# Side-chain replacements in a minibinder against a YybH family protein

The target was a YybH family protein from Arcobacteraceae.

Target sequence: MKYYNESIINDFKQYTLAWIESFNKGDVEACINAYVDDAVMIVKNVGEFKGKKEISDFLNETTKAAKHIEYSNTNIKVIDEKTVHLDSDWKMNIAEGIITLEEWVKQEEASWKIVQDEFEILKQY

Starting minibinder: QLTSTQKKIVLAYLIMELARSEEGRRLAEEVNANPGLTIEQKIEIISAFAAKSEDGRALLREIEKMQ

This is the structural model for those sequences.
């Protein structure tokens, strides 16, 4: 069980690291492509962005100002061999907050993609 | 006129602005907890609070340009 979960986590974690790297390089298209077509992004106190098009609009707009994201206190929970949940603190140039849930699912082509994303903004600088 | 998605983006910017202060964070929570408010009404209430500071007023000017 322990080594099984470690193998899944090691396979998965490169995808979240790649997402962060893409965000910090300004490669918004790569960030968008990490979502499945019917993904849901939930922003506390704002609402839900349903589907890749709405998520794309959100990311394209907000990355004009939001840059340089770092995660800390990150927890990855293996739900099953193809599903992980992530929660974390996040910090960027203009704000900080928490990821309450990211659900990533391993696709048939063996890549991991985001199915659901929930986060909060706790402080604006 | 703003699309439904654009209104949510505007609200996200405004919520971020409110997060500069404890008072602003409490207002954001209170407004969102009210099931009787439309997104337009939420934006209106939160914008009035944001207008109290230069940073908030600058944000509101940028939002006006989206129309």
């Amino acid at each position: 069980m322990k080594y099984y979960n470690e193998s899944i986590i090691n396979d998965f974690k490169q995808y979240t690291l790649a997402w962060i790297e893409s965000f910090n390089k300004g490669d918004v298209e790569a960030c968008i492509n990490a979502y499945v077509d019917d993904a849901v992004m939930i922003v506390k106190n704002v609402g839900e962005f349903k589907g890749k098009k709405e998520i794309s609009d959100f990311l394209n707009e907000t990355t004009k100002a939001a840059k340089h994201i770092e995660y800390s206190n990150t927890n990855i929970k293996v739900i099953d061999e193809k599903t992980v949940h992530l929660d974390s603190d996040w910090k960027m140039n203009i704000a900080e907050g928490i990821i309450t849930l990211e659900e990533w699912v391993k696709q048939e082509e063996a890549s991991w993609k985001i199915v659901q994303d929930e986060f909060e903004i706790l402080k604006q600088y | 006129q703003l699309t439904s998605t654009q209104k949510k983006i505007v609200l996200a910017y405004l919520i971020m602005e409110l997060a500069r202060s404890e008072e602003g964070r409490r207002l954001a929570e209170e407004v969102n907890a009210n099931p009787g408010l439309t997104i337009e009404q939420k934006i209106e209430i939160i914008s009035a609070f944001a207008a109290k500071s230069e940073d908030g007023r600058a944000l509101l000017r940028e939002i006006e340009k989206m129309q």

All structures and binding outcomes described here were computed, and none rests on experimental measurement.

## 1. Positions 13, 19 and 20

The first step made three replacements in the binder's first helix: Tyr13Leu, Ala19Ser and Arg20Gln. Tyr13 had hydrogen-bonded to the target's Glu61, while Ala19 and Arg20 had engaged its C-terminal residues, Lys123 to Tyr125.

The variant showed far better predicted binding and became the best design so far. The binder shifted, setting Leu13 against the target's Thr62, while Gln20 lay on Ile94 and hydrogen-bonded to its backbone. Ser19 made only glancing contacts. Shorter side chains at 13 and 20 may have let the helix settle more snugly, although no single replacement could be credited.

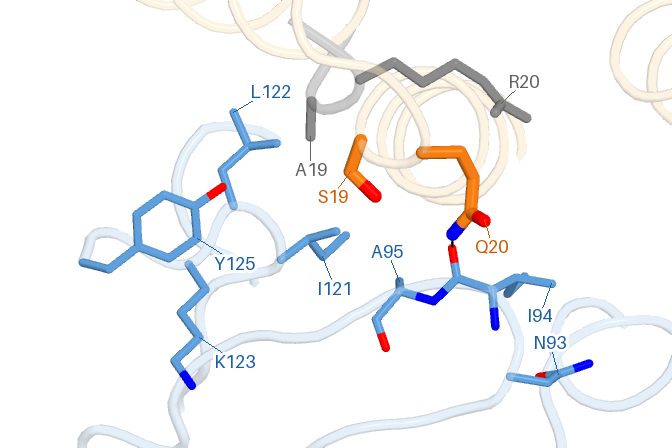
Ala19Ser and Arg20Gln near the target's Ile94, Ala95 and Lys123, with old side chains in gray, new ones in orange and target residues in blue. Each close-up shows one of several predicted models, with close polar atoms joined by dashes; the text counts only contacts that most of the models share.

## 2. Positions 13, 28 and 42

This step combined Leu13Met, Ala28Leu and Lys42Arg. On the target, Leu13 had rested against Thr62 and Ala28 against Leu122, while Lys42 had grazed Asn45.

The predicted outcome was essentially no change in affinity, and the replacements were not kept. Met13 only brushed Thr62, Leu28 found no lasting partner, and Arg42 hydrogen-bonded to the backbone of Asn45. Small gains and losses may have cancelled.

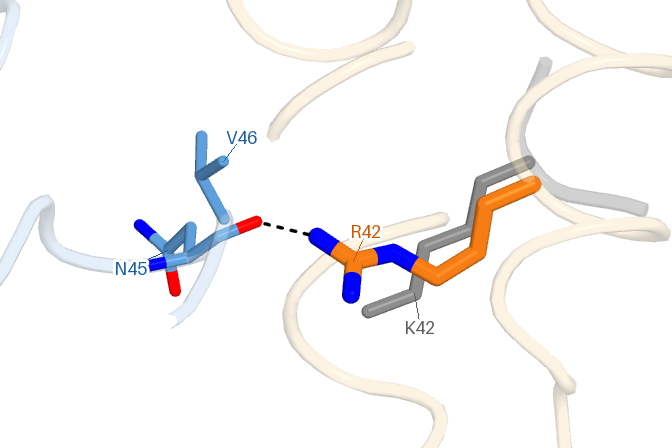
Lys42Arg beside the target's Asn45 and Val46.

## 3. Positions 12, 15 and 32

Ala12Gln, Ile15Val and Asn32Asp came next. Ala12 had sat against the target's Val46, Ile15 against Ile121 and Leu122, and Asn32 against Asn45.

These replacements severely compromised predicted affinity and were discarded. No reliable binding arrangement emerged, so new contacts could not be assigned. A larger, polar glutamine might fit poorly beside the nonpolar Val46, but the three effects could not be separated here.

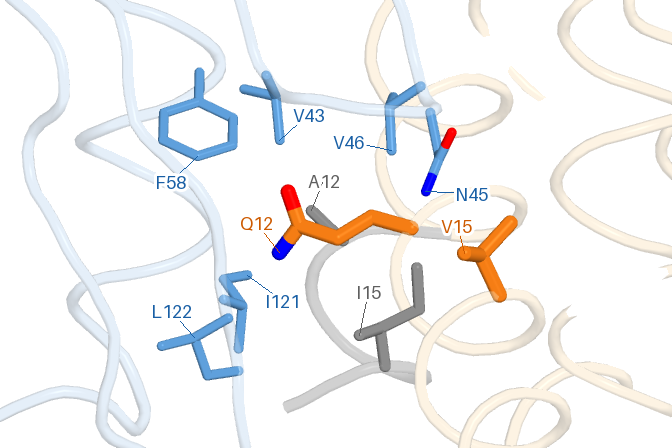
Ala12Gln and Ile15Val with the target's Val46, Phe58, Ile121 and Leu122.

## 4. Position 15

Ile15Val was then tested alone, removing one carbon from the side chain that had met the target's Ile121 and Leu122.

Edited this way, the binder was expected to bind far less strongly, and Ile15 was retained. Val15 lay against the target's Val46 instead, and the binder moved, pulling its Leu13 away from Thr62. Isoleucine's extra reach probably helped to seat the helix. This replacement alone could have accounted for the loss in step 3.

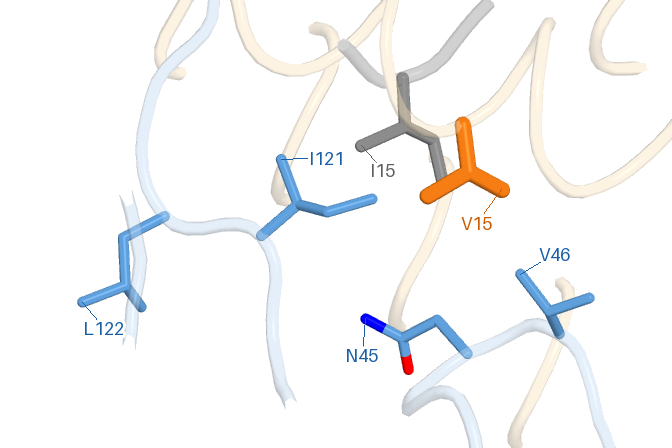
Ile15Val among the target's Val46, Ile121 and Leu122.

## 5. Positions 22, 32 and 66

This step joined Glu22Leu, Asn32Ser and Met66Phe. Glu22 had lacked a stable partner, whereas Asn32 had touched the target's Asn45 and Met66 its Glu61.

The variant showed about the same predicted binding and was not adopted. Leu22 remained free, Ser32 skimmed Asn45 and Leu122, and Phe66 kept the contact with Glu61. These positions, all outside the first helix, appeared fairly tolerant.

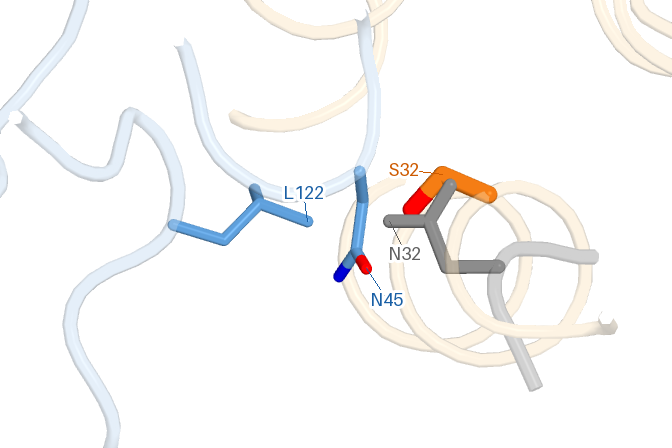
Asn32Ser near the target's Asn45 and Leu122.

## 6. Position 9

The single replacement Ile9Arg altered a first-helix residue that had nestled among the target's Phe49, Asp57, Phe58 and Glu61.

A large loss of affinity was predicted, and Ile9 stayed. The variant could not be placed on the target with confidence. Although the two acidic residues might seem to invite arginine, the two aromatic rings probably called for a compact, nonpolar partner.

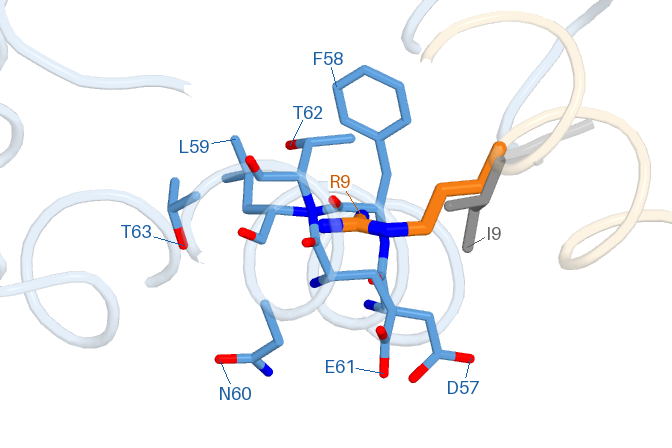
Ile9Arg, with the variant laid onto the earlier design's pose, near the target's Asp57, Phe58 and Glu61.

## 7. Position 25

Arg25Leu changed a residue in the second helix that had hydrogen-bonded to the backbone of the target's Lys123.

The replacement weakened predicted affinity and was set aside. Leu25 leaned against Lys123 without the hydrogen bond. A bulky, wholly nonpolar side chain may have been a poor match for this partly polar end of the target.

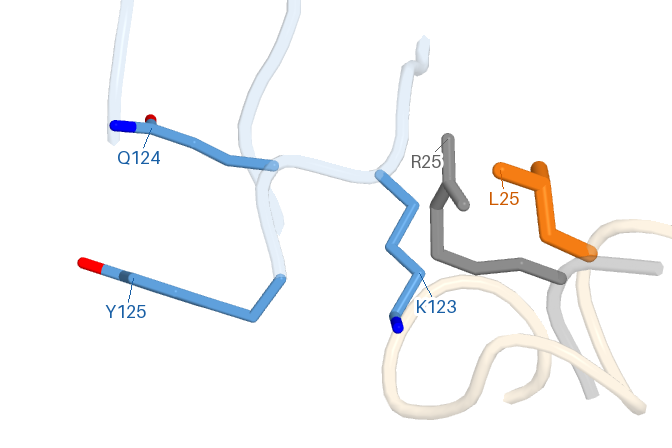
Arg25Leu beside the target's Lys123, Gln124 and Tyr125.

## 8. Positions 8, 25 and 66

Lys8Arg, Arg25Gln and Met66Tyr were introduced together. Lys8 had lain along the target's Val46, Gly47 and Phe49, hydrogen-bonding to the backbone of Glu48. Arg25 had bonded to the backbone of the target's Lys123, and Met66 had touched Glu61.

So edited, the binder was predicted to bind much more weakly, and none of the three was kept. Arg8 retained the backbone bond and formed a salt bridge with Glu54, but lost Val46. Gln25 bonded to the backbone of Gln124, and Tyr66 stayed on Glu61. Poorer packing at position 8 was one possible cause, which the salt bridge did not offset.

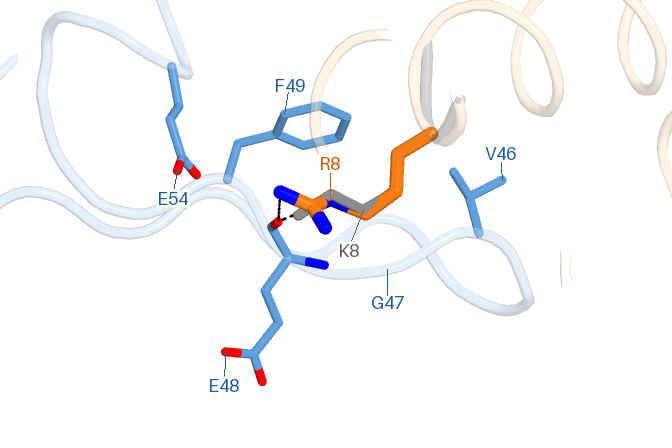
Lys8Arg with the target's Val46 to Phe49 and Glu54.

## 9. Positions 8, 28 and 66

The next combination was Lys8Asn, Ala28Tyr and Met66His. Lys8 had followed the target's strand from Val46 to Phe49, Ala28 had met Leu122, and Met66 had met Glu61.

The variant showed far poorer predicted binding and was dropped. Asn8 kept the backbone bond to Glu48 but lost Gly47. Tyr28 gained hydrogen bonds to the target's Asn45, Glu120 and Ile121, as did His66 to Glu61 and Lys64. Meanwhile, the binder's Met16 lost its packing against Met92, and Gln20 against Ile94. The added polar bonds may have come at the expense of nonpolar fit.

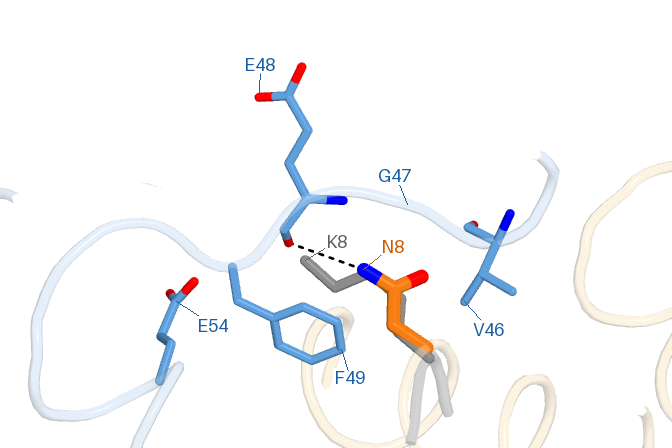
Lys8Asn along the target's Val46 to Phe49.

## 10. Positions 8, 11 and 19

This step made Lys8Ala, Leu11Val and Ser19Ile. Lys8 and Leu11 had both covered the target's Val46, and Ser19 had lightly touched Ile94, Ala95 and Leu122.

The predicted outcome was a large loss of affinity, so the best design so far stood. No dependable model of the complex was obtained. Shortening two side chains around Val46 may have removed needed packing, though crowding by Ile19 could not be excluded.

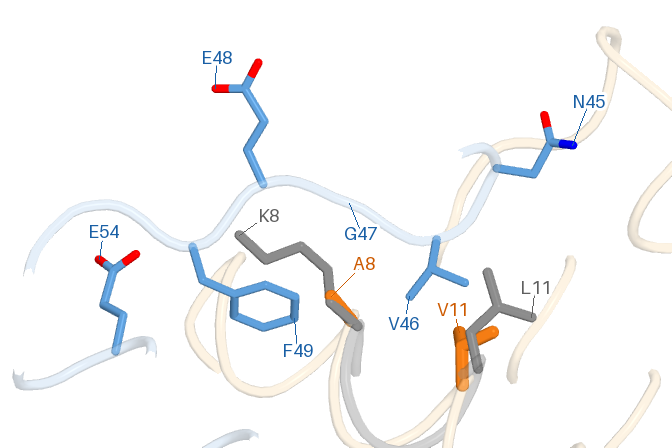
Lys8Ala and Leu11Val near the target's Val46, Gly47 and Phe49.

## 11. Position 22

Glu22Leu was examined alone, at a second-helix position that had made no persistent contact with the target.

The replacement spared predicted affinity but offered no clear gain and was not retained. Leu22 likewise found no partner, as in step 5. A hydrophobic side chain presumably added little with nothing to pack against.

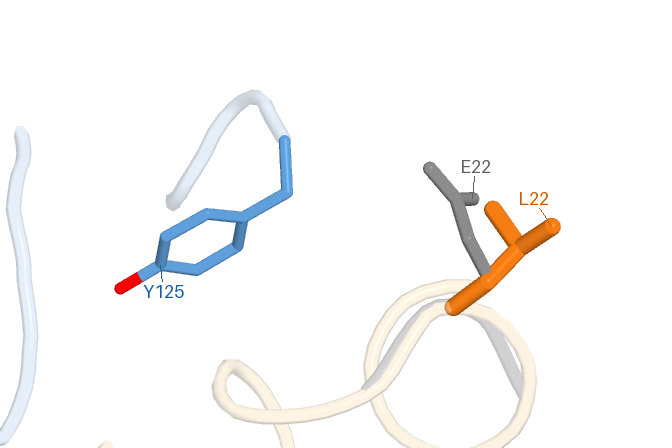
Glu22Leu and the target's Tyr125.

## 12. Positions 12, 20 and 25

Ala12Leu was combined with Gln20Lys and Arg25Gln. Ala12 had touched the target's Val46, while Gln20 and Arg25 had bonded to the backbones of Ile94 and Lys123, respectively.

With these replacements, the binder was expected to bind far less strongly, and they were rejected. Leu12 reached Phe58 as well as Val46, but the binder shifted, and its Lys8 and Leu11 both left Val46. Lys20 only grazed Tyr125, and Gln25 held no stable contact. Leucine may have wedged the helix away, although the lost backbone bonds offered another explanation.

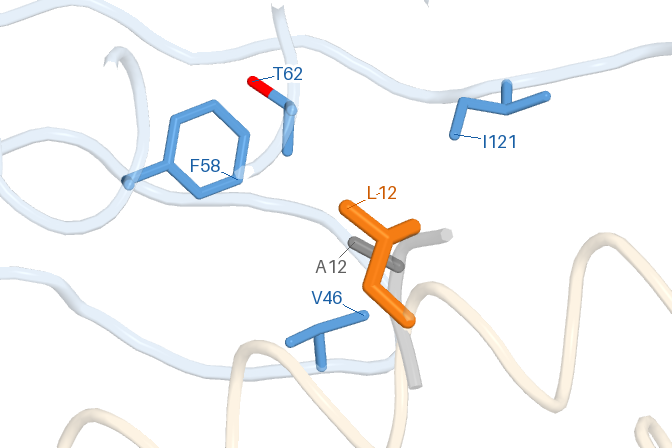
Ala12Leu among the target's Val46, Phe58, Thr62 and Ile121.

## 13. Position 25

Arg25Ala cut the side chain that had bonded to the backbone of the target's Lys123 down to a methyl group.

The variant showed essentially unchanged predicted binding and was not carried forward. Ala25 touched Lys123, and the binder's Ser19 gained a backbone-to-backbone hydrogen bond with Gln124. Arginine's bond thus seemed dispensable, suggesting that leucine's bulk or shape had contributed to the loss in step 7.

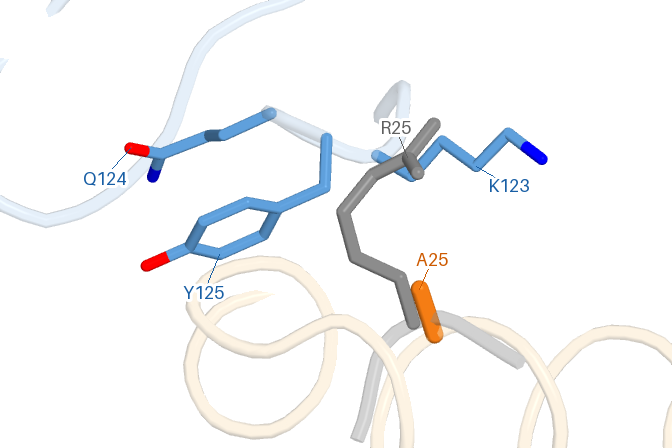
Arg25Ala beside the target's Lys123 to Tyr125.

## 14. Position 39

Ile39Ala shortened a third-helix residue that had only brushed the target's Val46.

A large loss of affinity was predicted, and Ile39 was kept. Ala39 made no lasting contact, while the binder's Lys8 lost Val46 and its Ile15 lost Ile121 and Leu122. The faint original contact did not explain so large an effect. Ile39 may instead have supported the binder's own fold, and with it the first helix.

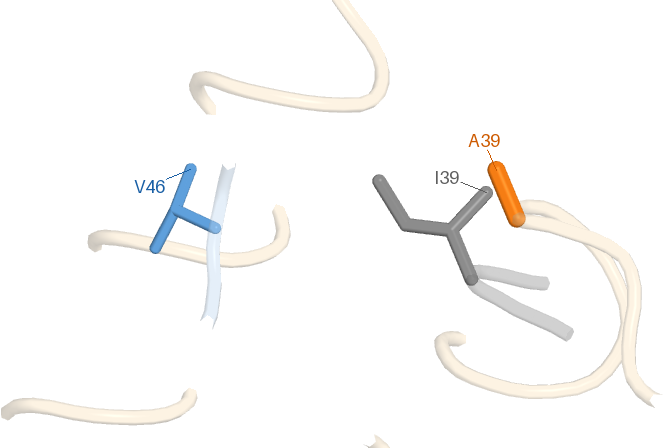
Ile39Ala near the target's Val46.

## 15. Position 15

Ile15Glu placed an acidic side chain where isoleucine had packed against the target's Ile121 and Leu122.

The replacement sharply reduced predicted affinity and was discarded. Glu15 scarcely reached Ile121, and the binder's Lys8 and Met16 lost Val46 and Met92, respectively. Together with the valine result, this suggested that the site needed both nonpolar character and sufficient length.

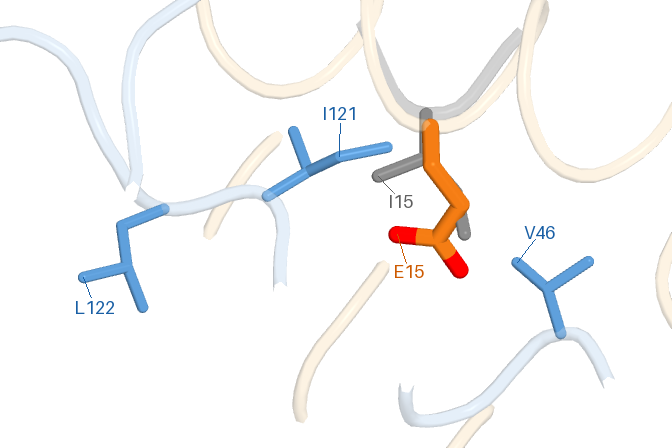
Ile15Glu with the target's Val46, Ile121 and Leu122.

## 16. Positions 25, 32 and 42

This step combined Arg25Ser, Asn32Phe and Lys42Gln. Arg25 had bonded to the backbone of the target's Lys123, Asn32 had rested on Asn45, and Lys42 had just reached that same residue.

The edited binder was predicted to bind about as strongly, and the best design so far was unchanged. Ser25 touched Lys123, Phe32 stayed on Asn45, and Gln42 lost contact. The binder's Ser19 gained a backbone bond to Gln124, while Gln20 stopped packing on Ile94. Opposing effects may have balanced.

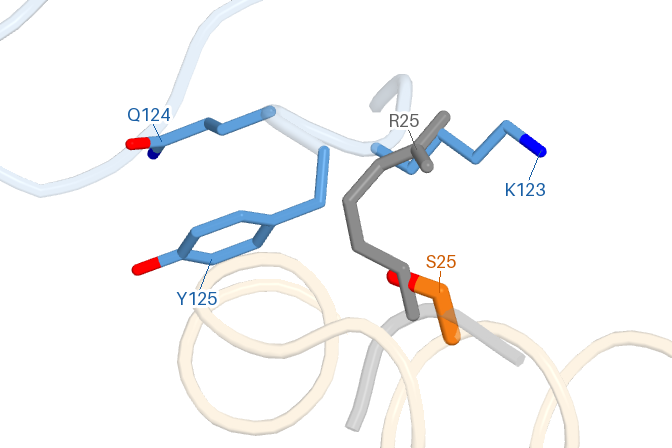
Arg25Ser, from the triple variant, near the target's Lys123 to Tyr125.

## 17. Position 25

Arg25Ser was then made alone, again removing the arginine that had bonded to the backbone of the target's Lys123.

The variant showed better predicted binding and became the best design so far. Ser25 lay against the target's Tyr125, which now hydrogen-bonded to the backbone of the binder's Ser19, Gln20 and Ser21. A small, polar residue may have made room for this terminal tyrosine, although the contacts did not explain why alanine had not done likewise. The accompanying replacements in step 16 had apparently masked the benefit.

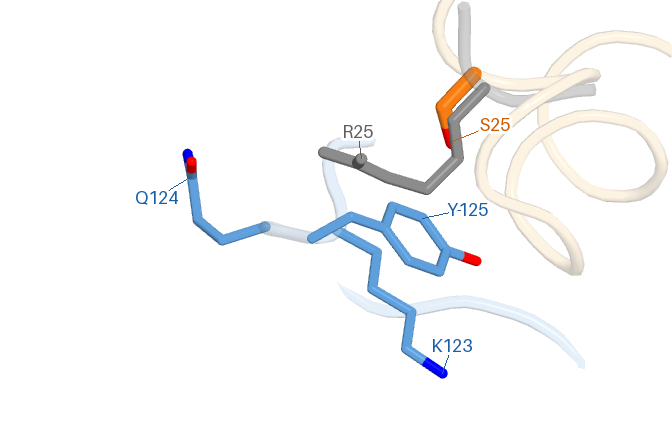
Arg25Ser alone, beside the target's Lys123, Gln124 and Tyr125.

## The final design and the target's preferences

The best design overall carried Tyr13Leu, Ala19Ser, Arg20Gln and Arg25Ser. Its interface was modelled with confidence, and its predicted binding was far better than that of the starting design.

Final sequence: QLTSTQKKIVLALLIMELSQSEEGSRLAEEVNANPGLTIEQKIEIISAFAAKSEDGRALLREIEKMQ

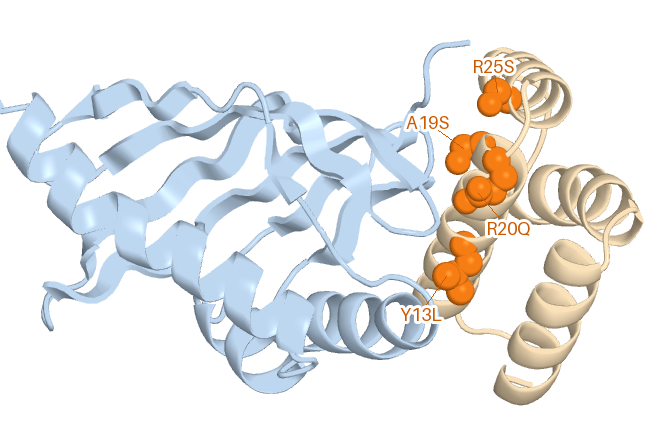
The whole final complex, with the target in pale blue, the binder in pale orange and side chains that differ from the start as orange spheres.

The predictions favored an interface carried by the binder's first helix. The clearest preferences were for isoleucine at position 9, against the target's Phe49 and Phe58, and at 15, against Ile121. Lys8, Leu11 and a small Ala12 covered the target's Val46, though they were varied only in combinations. Met16, never replaced, met the target's Met92, Ile94, Ala95 and Ile121. The favored pose also paired Leu13 with the target's Thr62 and Gln20 with Ile94.

Outside this helix, the models favored a small, polar serine at 25 beside the target's Tyr125 and retention of Ile39, while positions 22, 32 and 42 appeared more permissive. They disfavored charge at 9 or 15, shortening at 15 or 39, leucine at 25 and, less certainly, bulk at 12. Extra hydrogen bonds and salt bridges brought no predicted benefit when nonpolar packing was lost alongside them.